# Side-chain choices in a minibinder against a CENP-V/GFA domain

How can a small helical protein cover a nonpolar patch while accommodating the charged groups around it? The site on our target, a bacterial CENP-V/GFA domain-containing protein, poses this problem. A helix, neighboring strands and a loop present hydrophobic side chains alongside glutamates, an aspartate and a histidine.

Target sequence: MTITGSCECNAVTYSITESSVYVYACHCLNCQTRSGSAFAEHAMVSDSSFTFEGGTTGYKRSENGIEFEEVFCAICHTRIFNRNSLLPDMIFLRAGTLAGSQTLDPIAHIWISRKQAWIALPKGIPVFAESPTPEEFGAAIHAAEQRGQG

The starting minibinder has 64 residues and meets the target mainly through helices 1 and 3.

Starting sequence: SAPALMQRLLAQYYMQYLAEIGAPDPERRAREFHAELEGKTSEEMMEIMAEIRDKMEEWRRRNQ

Every effect on binding described here is a prediction from computed structures, and none has been measured. Each mutant is made from the best design so far and ranked against it. Swaps are always in the binder, and target residues are identified as such.

## 1. Q16->D and R53->L

Predicted affinity falls sharply with this pair. Q16 only grazes target P134, while R53 lies against target E135 and forms a salt bridge with it. The mutant has no reliable modeled placement. Removing a positive charge and adding a negative one near a glutamate is a plausible cause, but the swaps cannot be judged separately.

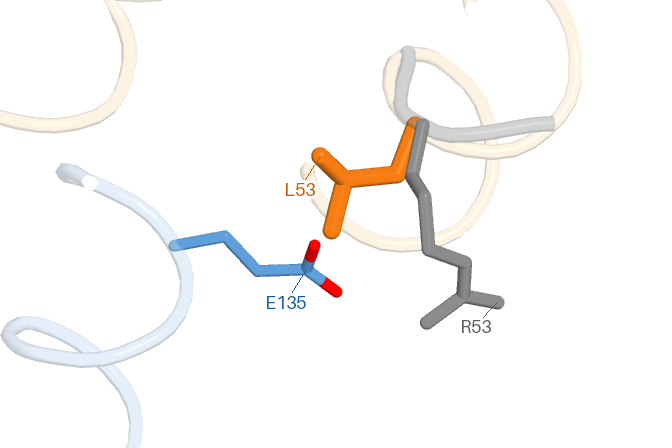
R53->L near target E135, with the mutant laid onto the earlier design's pose, the old side chain in gray, the new one in orange and the target residue in blue. These views use one predicted model apiece and draw its polar contacts as dashes; the description keeps to bonds found in a majority of the models.

## 2. Q12->F and Y13->Q

This mutant is predicted to bind far more tightly. On helix 1, Q12 touches target L87, whereas F12 spans target L86, L87 and P134. Q13 keeps the tyrosine's contact with target P134, packs against target E135, and hydrogen bonds to target T133 and the E135 backbone.

The binder's N-terminal contacts also rearrange, with A2 replacing P3 against target Y22 and E145. Broader nonpolar coverage and new hydrogen bonds could both contribute, and both swaps are carried forward.

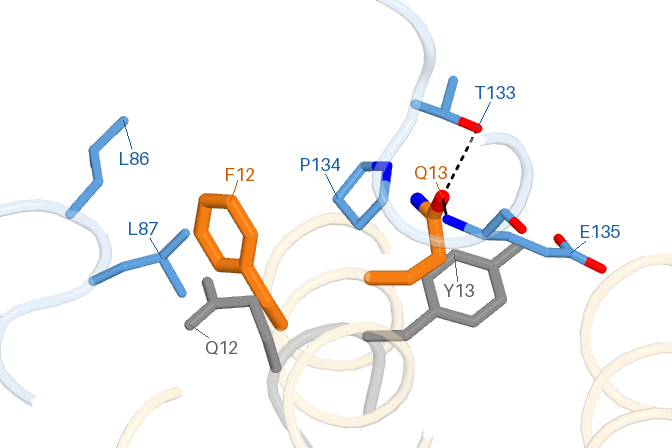
Q12->F and Y13->Q with target L86, L87, T133, P134 and E135.

## 3. E43->D and R53->K

Predicted affinity rises with these charge-preserving swaps on helix 3. E43 rests against target H142, and the shorter D43 hydrogen bonds to it. K53 retains the packing and salt bridge with target E135. Nearby, S42 gains a hydrogen bond to target E145, and M46 reaches target A139. The shorter side chains may together seat the helix better, and both are kept.

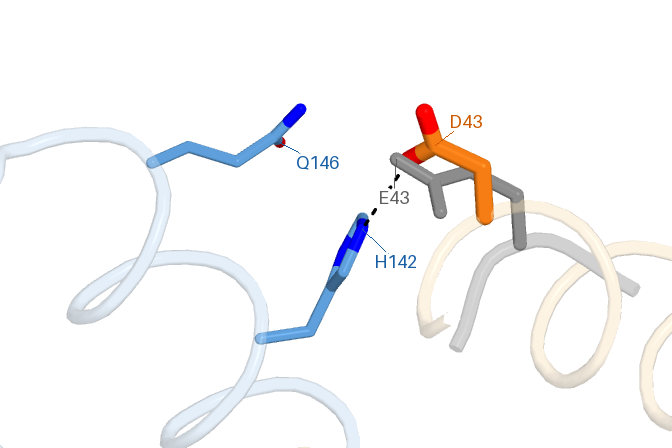
E43->D beside target H142 and Q146.

## 4. F12->L

Leucine here is computed to be favorable. It touches the same target residues as phenylalanine: L86, L87 and P134. Elsewhere, L5 gains target V45 and M90, and R8 gains target L87, although L9 loses target M44. A smaller hydrophobic group may let helix 1 settle more comfortably. This mutant becomes the best design so far.

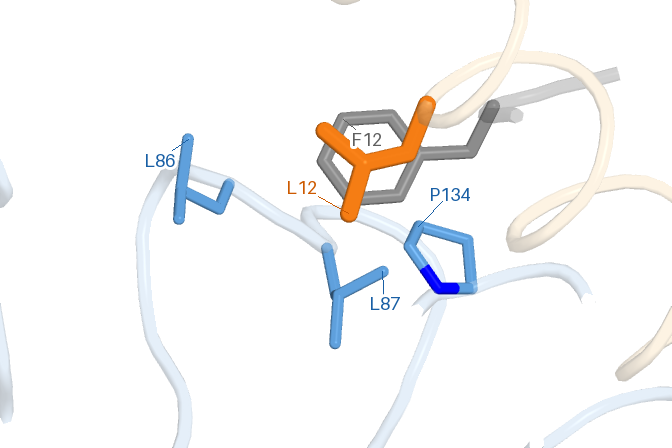
F12->L among target L86, L87 and P134.

## 5. K53->R

Restoring arginine leaves predicted affinity about the same. In the model of the best design so far, K53 contacts target E135 without a salt bridge, and R53 adds one. Either positive side chain appears adequate beside this glutamate, so K53 stays.

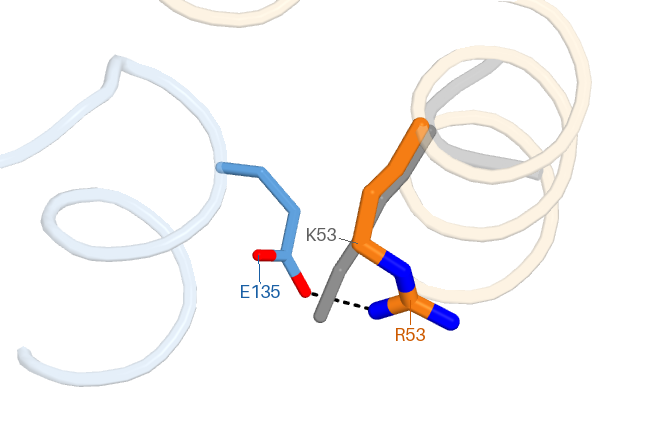
K53->R next to target E135.

## 6. Q13->I and D43->H

By the model, this mutant is much less likely to bind. Beforehand, Q13 rests on target P134 and D43 hydrogen bonds to target H142. Afterward, no dependable binding arrangement emerges. Branching near the backbone at position 13 or loss of the carboxylate at 43 might be responsible, and neither swap is kept.

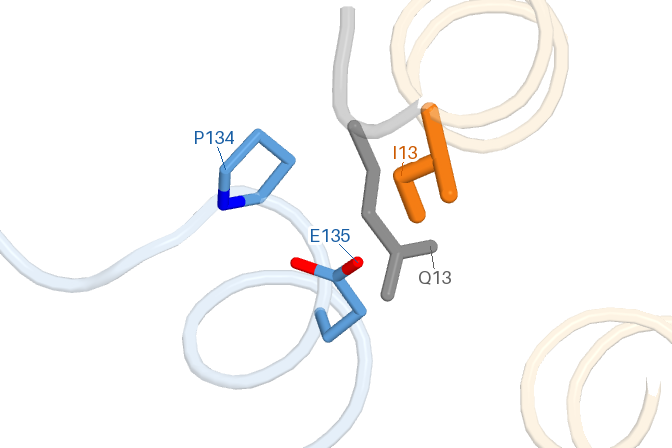
Q13->I with target P134 and E135.

## 7. P3->K

This swap is computed to be roughly neutral. P3, near the start of helix 1, only brushes target E145. Lysine finds no lasting partner, and M6 loses contact with target G138. Placing a positive charge near an acid does not guarantee a salt bridge. P3 is retained.

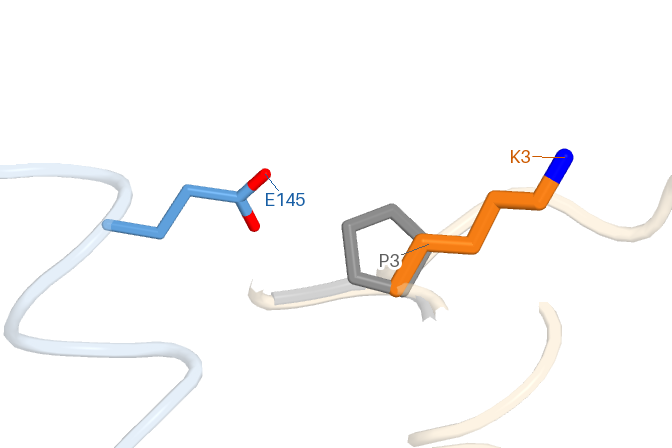
P3->K near target E145.

## 8. A4->Y and Q13->M

Predicted affinity decreases. A4 scarcely reaches target S46, whereas Y4 packs against it and hydrogen bonds to target D89 through both side chain and backbone. M13 keeps target P134 and adds target E135.

However, L5 loses target V45, R8 loses target P88, and binder H34 loses its hydrogen bond to target D89. The new contacts may come at the expense of a better overall fit, so the pair is set aside.

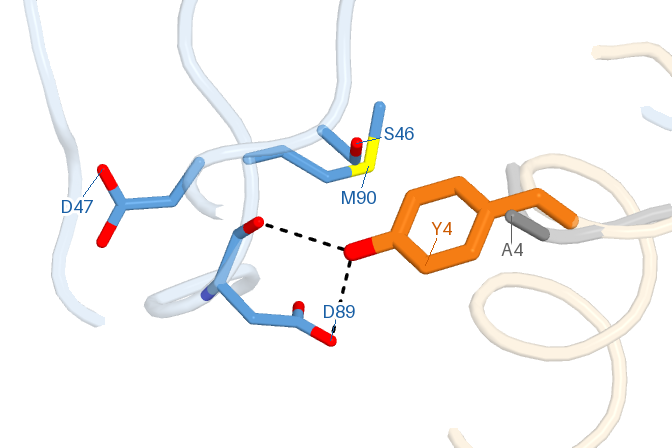
A4->Y with target S46, D47, D89 and M90.

## 9. L9->V and L12->I

Together these swaps are computed to be strongly unfavorable. L9 covers target P134 and F137, but valine reaches only P134. I12 holds target L87 while losing target L86 and P134. Both replacements are hydrophobic, yet they branch at the beta carbon, which changes their reach and suits a helix less well. Shape probably matters here, and both leucines stay.

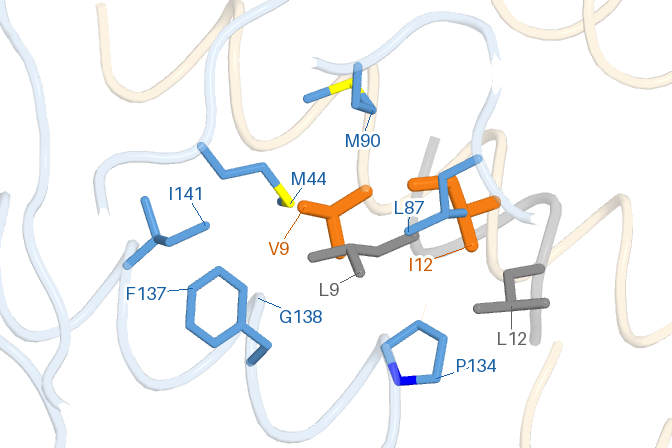
L9->V and L12->I with target M44, L87, M90, P134, F137, G138 and I141.

## 10. L9->A

With this single swap, the binder is predicted to bind far more weakly. Alanine loses target F137 and only skims target P134 and G138. As in the previous mutant, L5, M6 and R8 lose target V45, G138 and P88, respectively. L9 therefore seems to anchor this stretch of helix 1 in a way that a methyl group cannot, and it is retained.

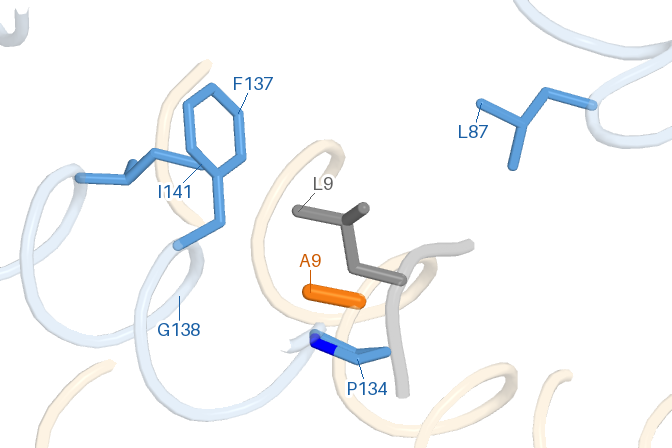
L9->A facing target L87, P134, F137, G138 and I141.

## 11. L12->G and D43->G

Predicted affinity falls steeply. G12 gives up the leucine's packing on target L86, L87 and P134, and G43 loses the hydrogen bond to target H142. New contacts from L10 and Q13 to target E135 do not compensate. Glycine also tends to destabilize helices, so either position could contribute in more than one way. Neither swap is adopted.

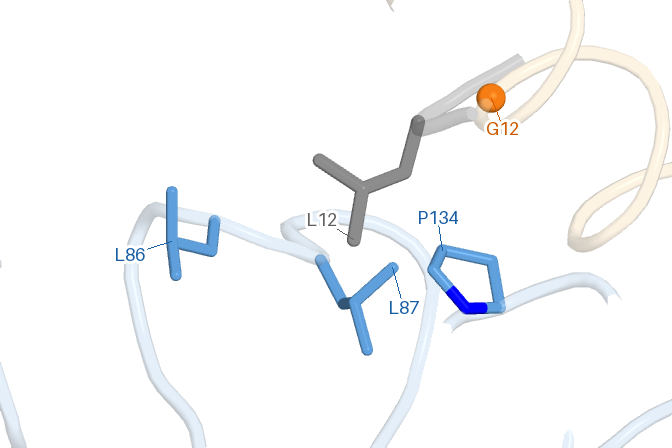
L12->G opposite target L86, L87 and P134.

## 12. M15->I and M49->R

The model makes this mutant far less likely to bind. M15 has only a glancing contact with target L86, while M49 lies against E135 and G138 on the target helix. The mutant cannot be placed reliably. A charged arginine may fit poorly over the target glycine despite the nearby glutamate, although I15 could also be at fault. Both methionines remain.

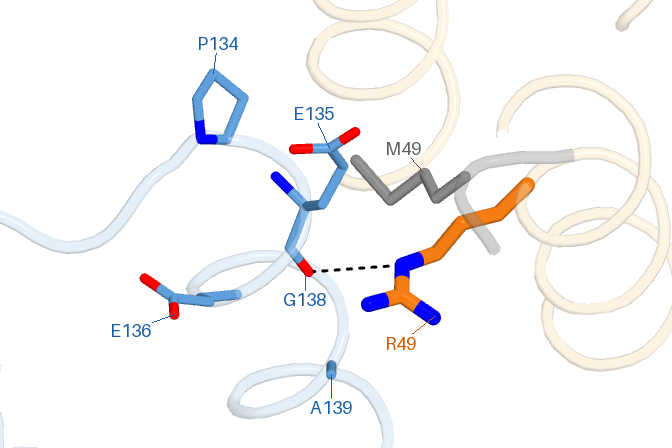
M49->R with target P134, E135, E136, G138 and A139.

## 13. Q13->Y and K53->R

Returning both positions to their starting residues hardly alters predicted affinity. Y13 keeps target P134 and adds packing on target E135, while position 53 trades packing on that glutamate for a salt bridge. Since K53->R alone is also neutral, tyrosine and glutamine seem comparable here. This hints that position 12 drives the gain in mutant 2, though the surrounding sequence differs. Q13 and K53 stay.

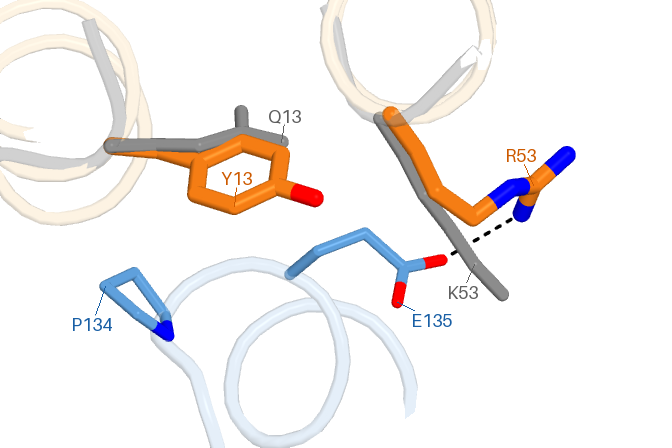
Q13->Y and K53->R beside target P134 and E135.

## 14. R8->S and D25->G

The pair is predicted to bind about as tightly as the best design so far. R8 runs along the target from L87 to M90 and forms a salt bridge with target D89. Serine keeps only target M90, while L9 gains target L87. Position 25, in a binder loop, has no persistent target contact in either form. The arginine's contacts appear dispensable, but the pair offers no advantage and is not kept.

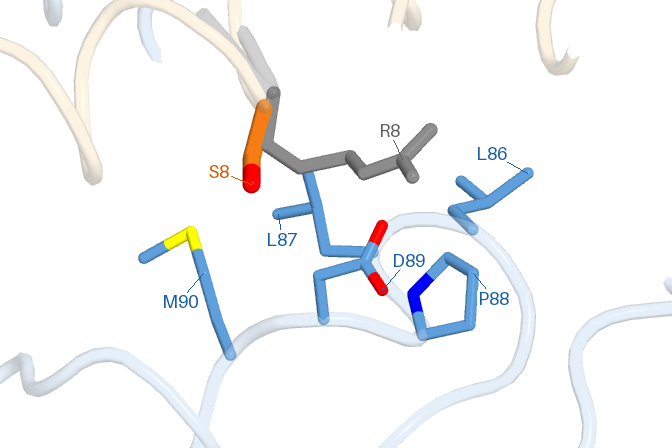
R8->S alongside target L86, L87, P88, D89 and M90.

## 15. R8->N

Predicted affinity is again essentially unchanged. Asparagine retains only target M90, L9 picks up target L87, and binder H34 loses its hydrogen bond to target D89. The arginine's salt bridge may bring little net benefit because water also solvates these charges well. R8 remains in place.

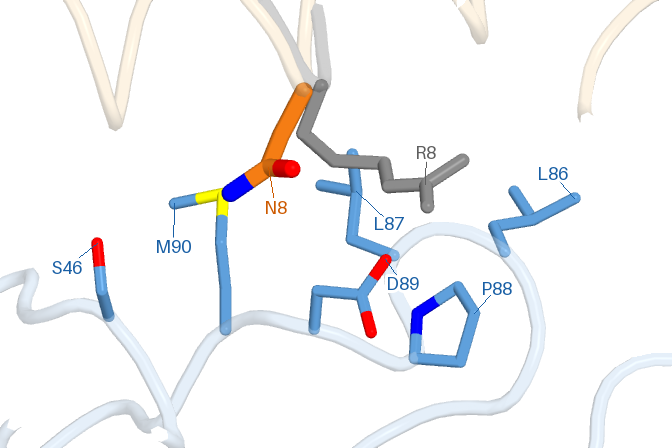
R8->N with target S46, L86, L87, P88, D89 and M90.

## 16. L5->Y and L9->W

These aromatic swaps are computed to be highly unfavorable. L5 nestles among target M44, V45, M90 and I141, and L9 sits on target P134 and F137. With the larger rings, the model finds no convincing complex. Overcrowding is a reasonable inference, though it cannot be assigned to either position. Neither swap is carried forward.

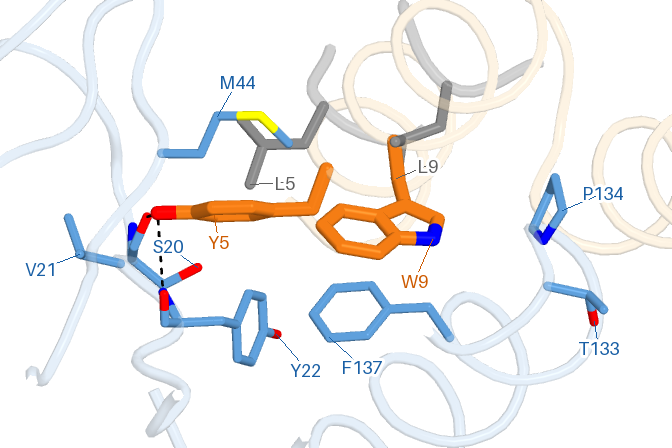
L5->Y and L9->W with target S20, V21, Y22, M44, T133, P134 and F137.

## What this target wants from a binder

The best design overall is mutant 4, which differs from the start by Q12->L, Y13->Q, E43->D and R53->K. It is predicted to bind far more tightly than the starting design.

Final sequence: SAPALMQRLLALQYMQYLAEIGAPDPERRAREFHAELEGKTSDEMMEIMAEIKDKMEEWRRRNQ

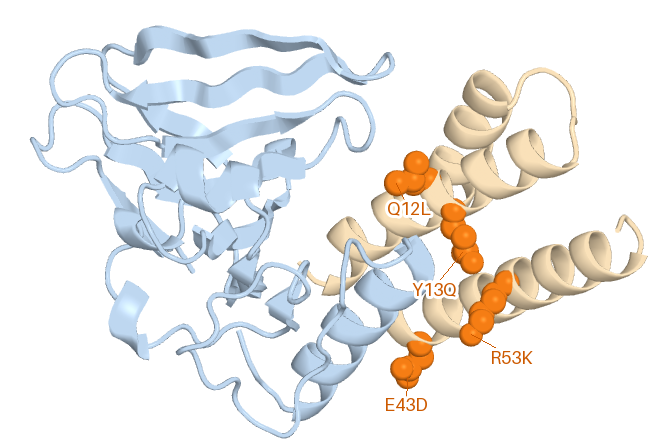
The whole final complex, with the target in pale blue, the binder in pale orange and the side chains that differ from the start as orange spheres.

The predictions favor leucines at binder positions 5, 9 and 12, forming a ridge on helix 1 that covers the target's nonpolar surface. Single swaps support leucine over alanine at 9 and over phenylalanine at 12. The case for L5 rests on its contacts and a paired swap.

On helix 3, the favored combination is aspartate at 43 to hydrogen bond with target H142, methionines at 46 and 49 against the target helix, and lysine or arginine at 53 beside target E135. These preferences come mostly from contacts and paired swaps. Position 8 tolerates smaller polar residues, 3 tolerates lysine, and 13 accepts glutamine or tyrosine.

The predictions argue against stripping the leucine ridge down, rebuilding it with beta-branched residues, or crowding positions 5 and 9 with large rings. Charge changes at 16, 43, 49 and 53 also call for caution, since each appears in a strongly disfavored pair. Overall, they favor preserving the hydrophobic fit over adding polar contacts around its edge.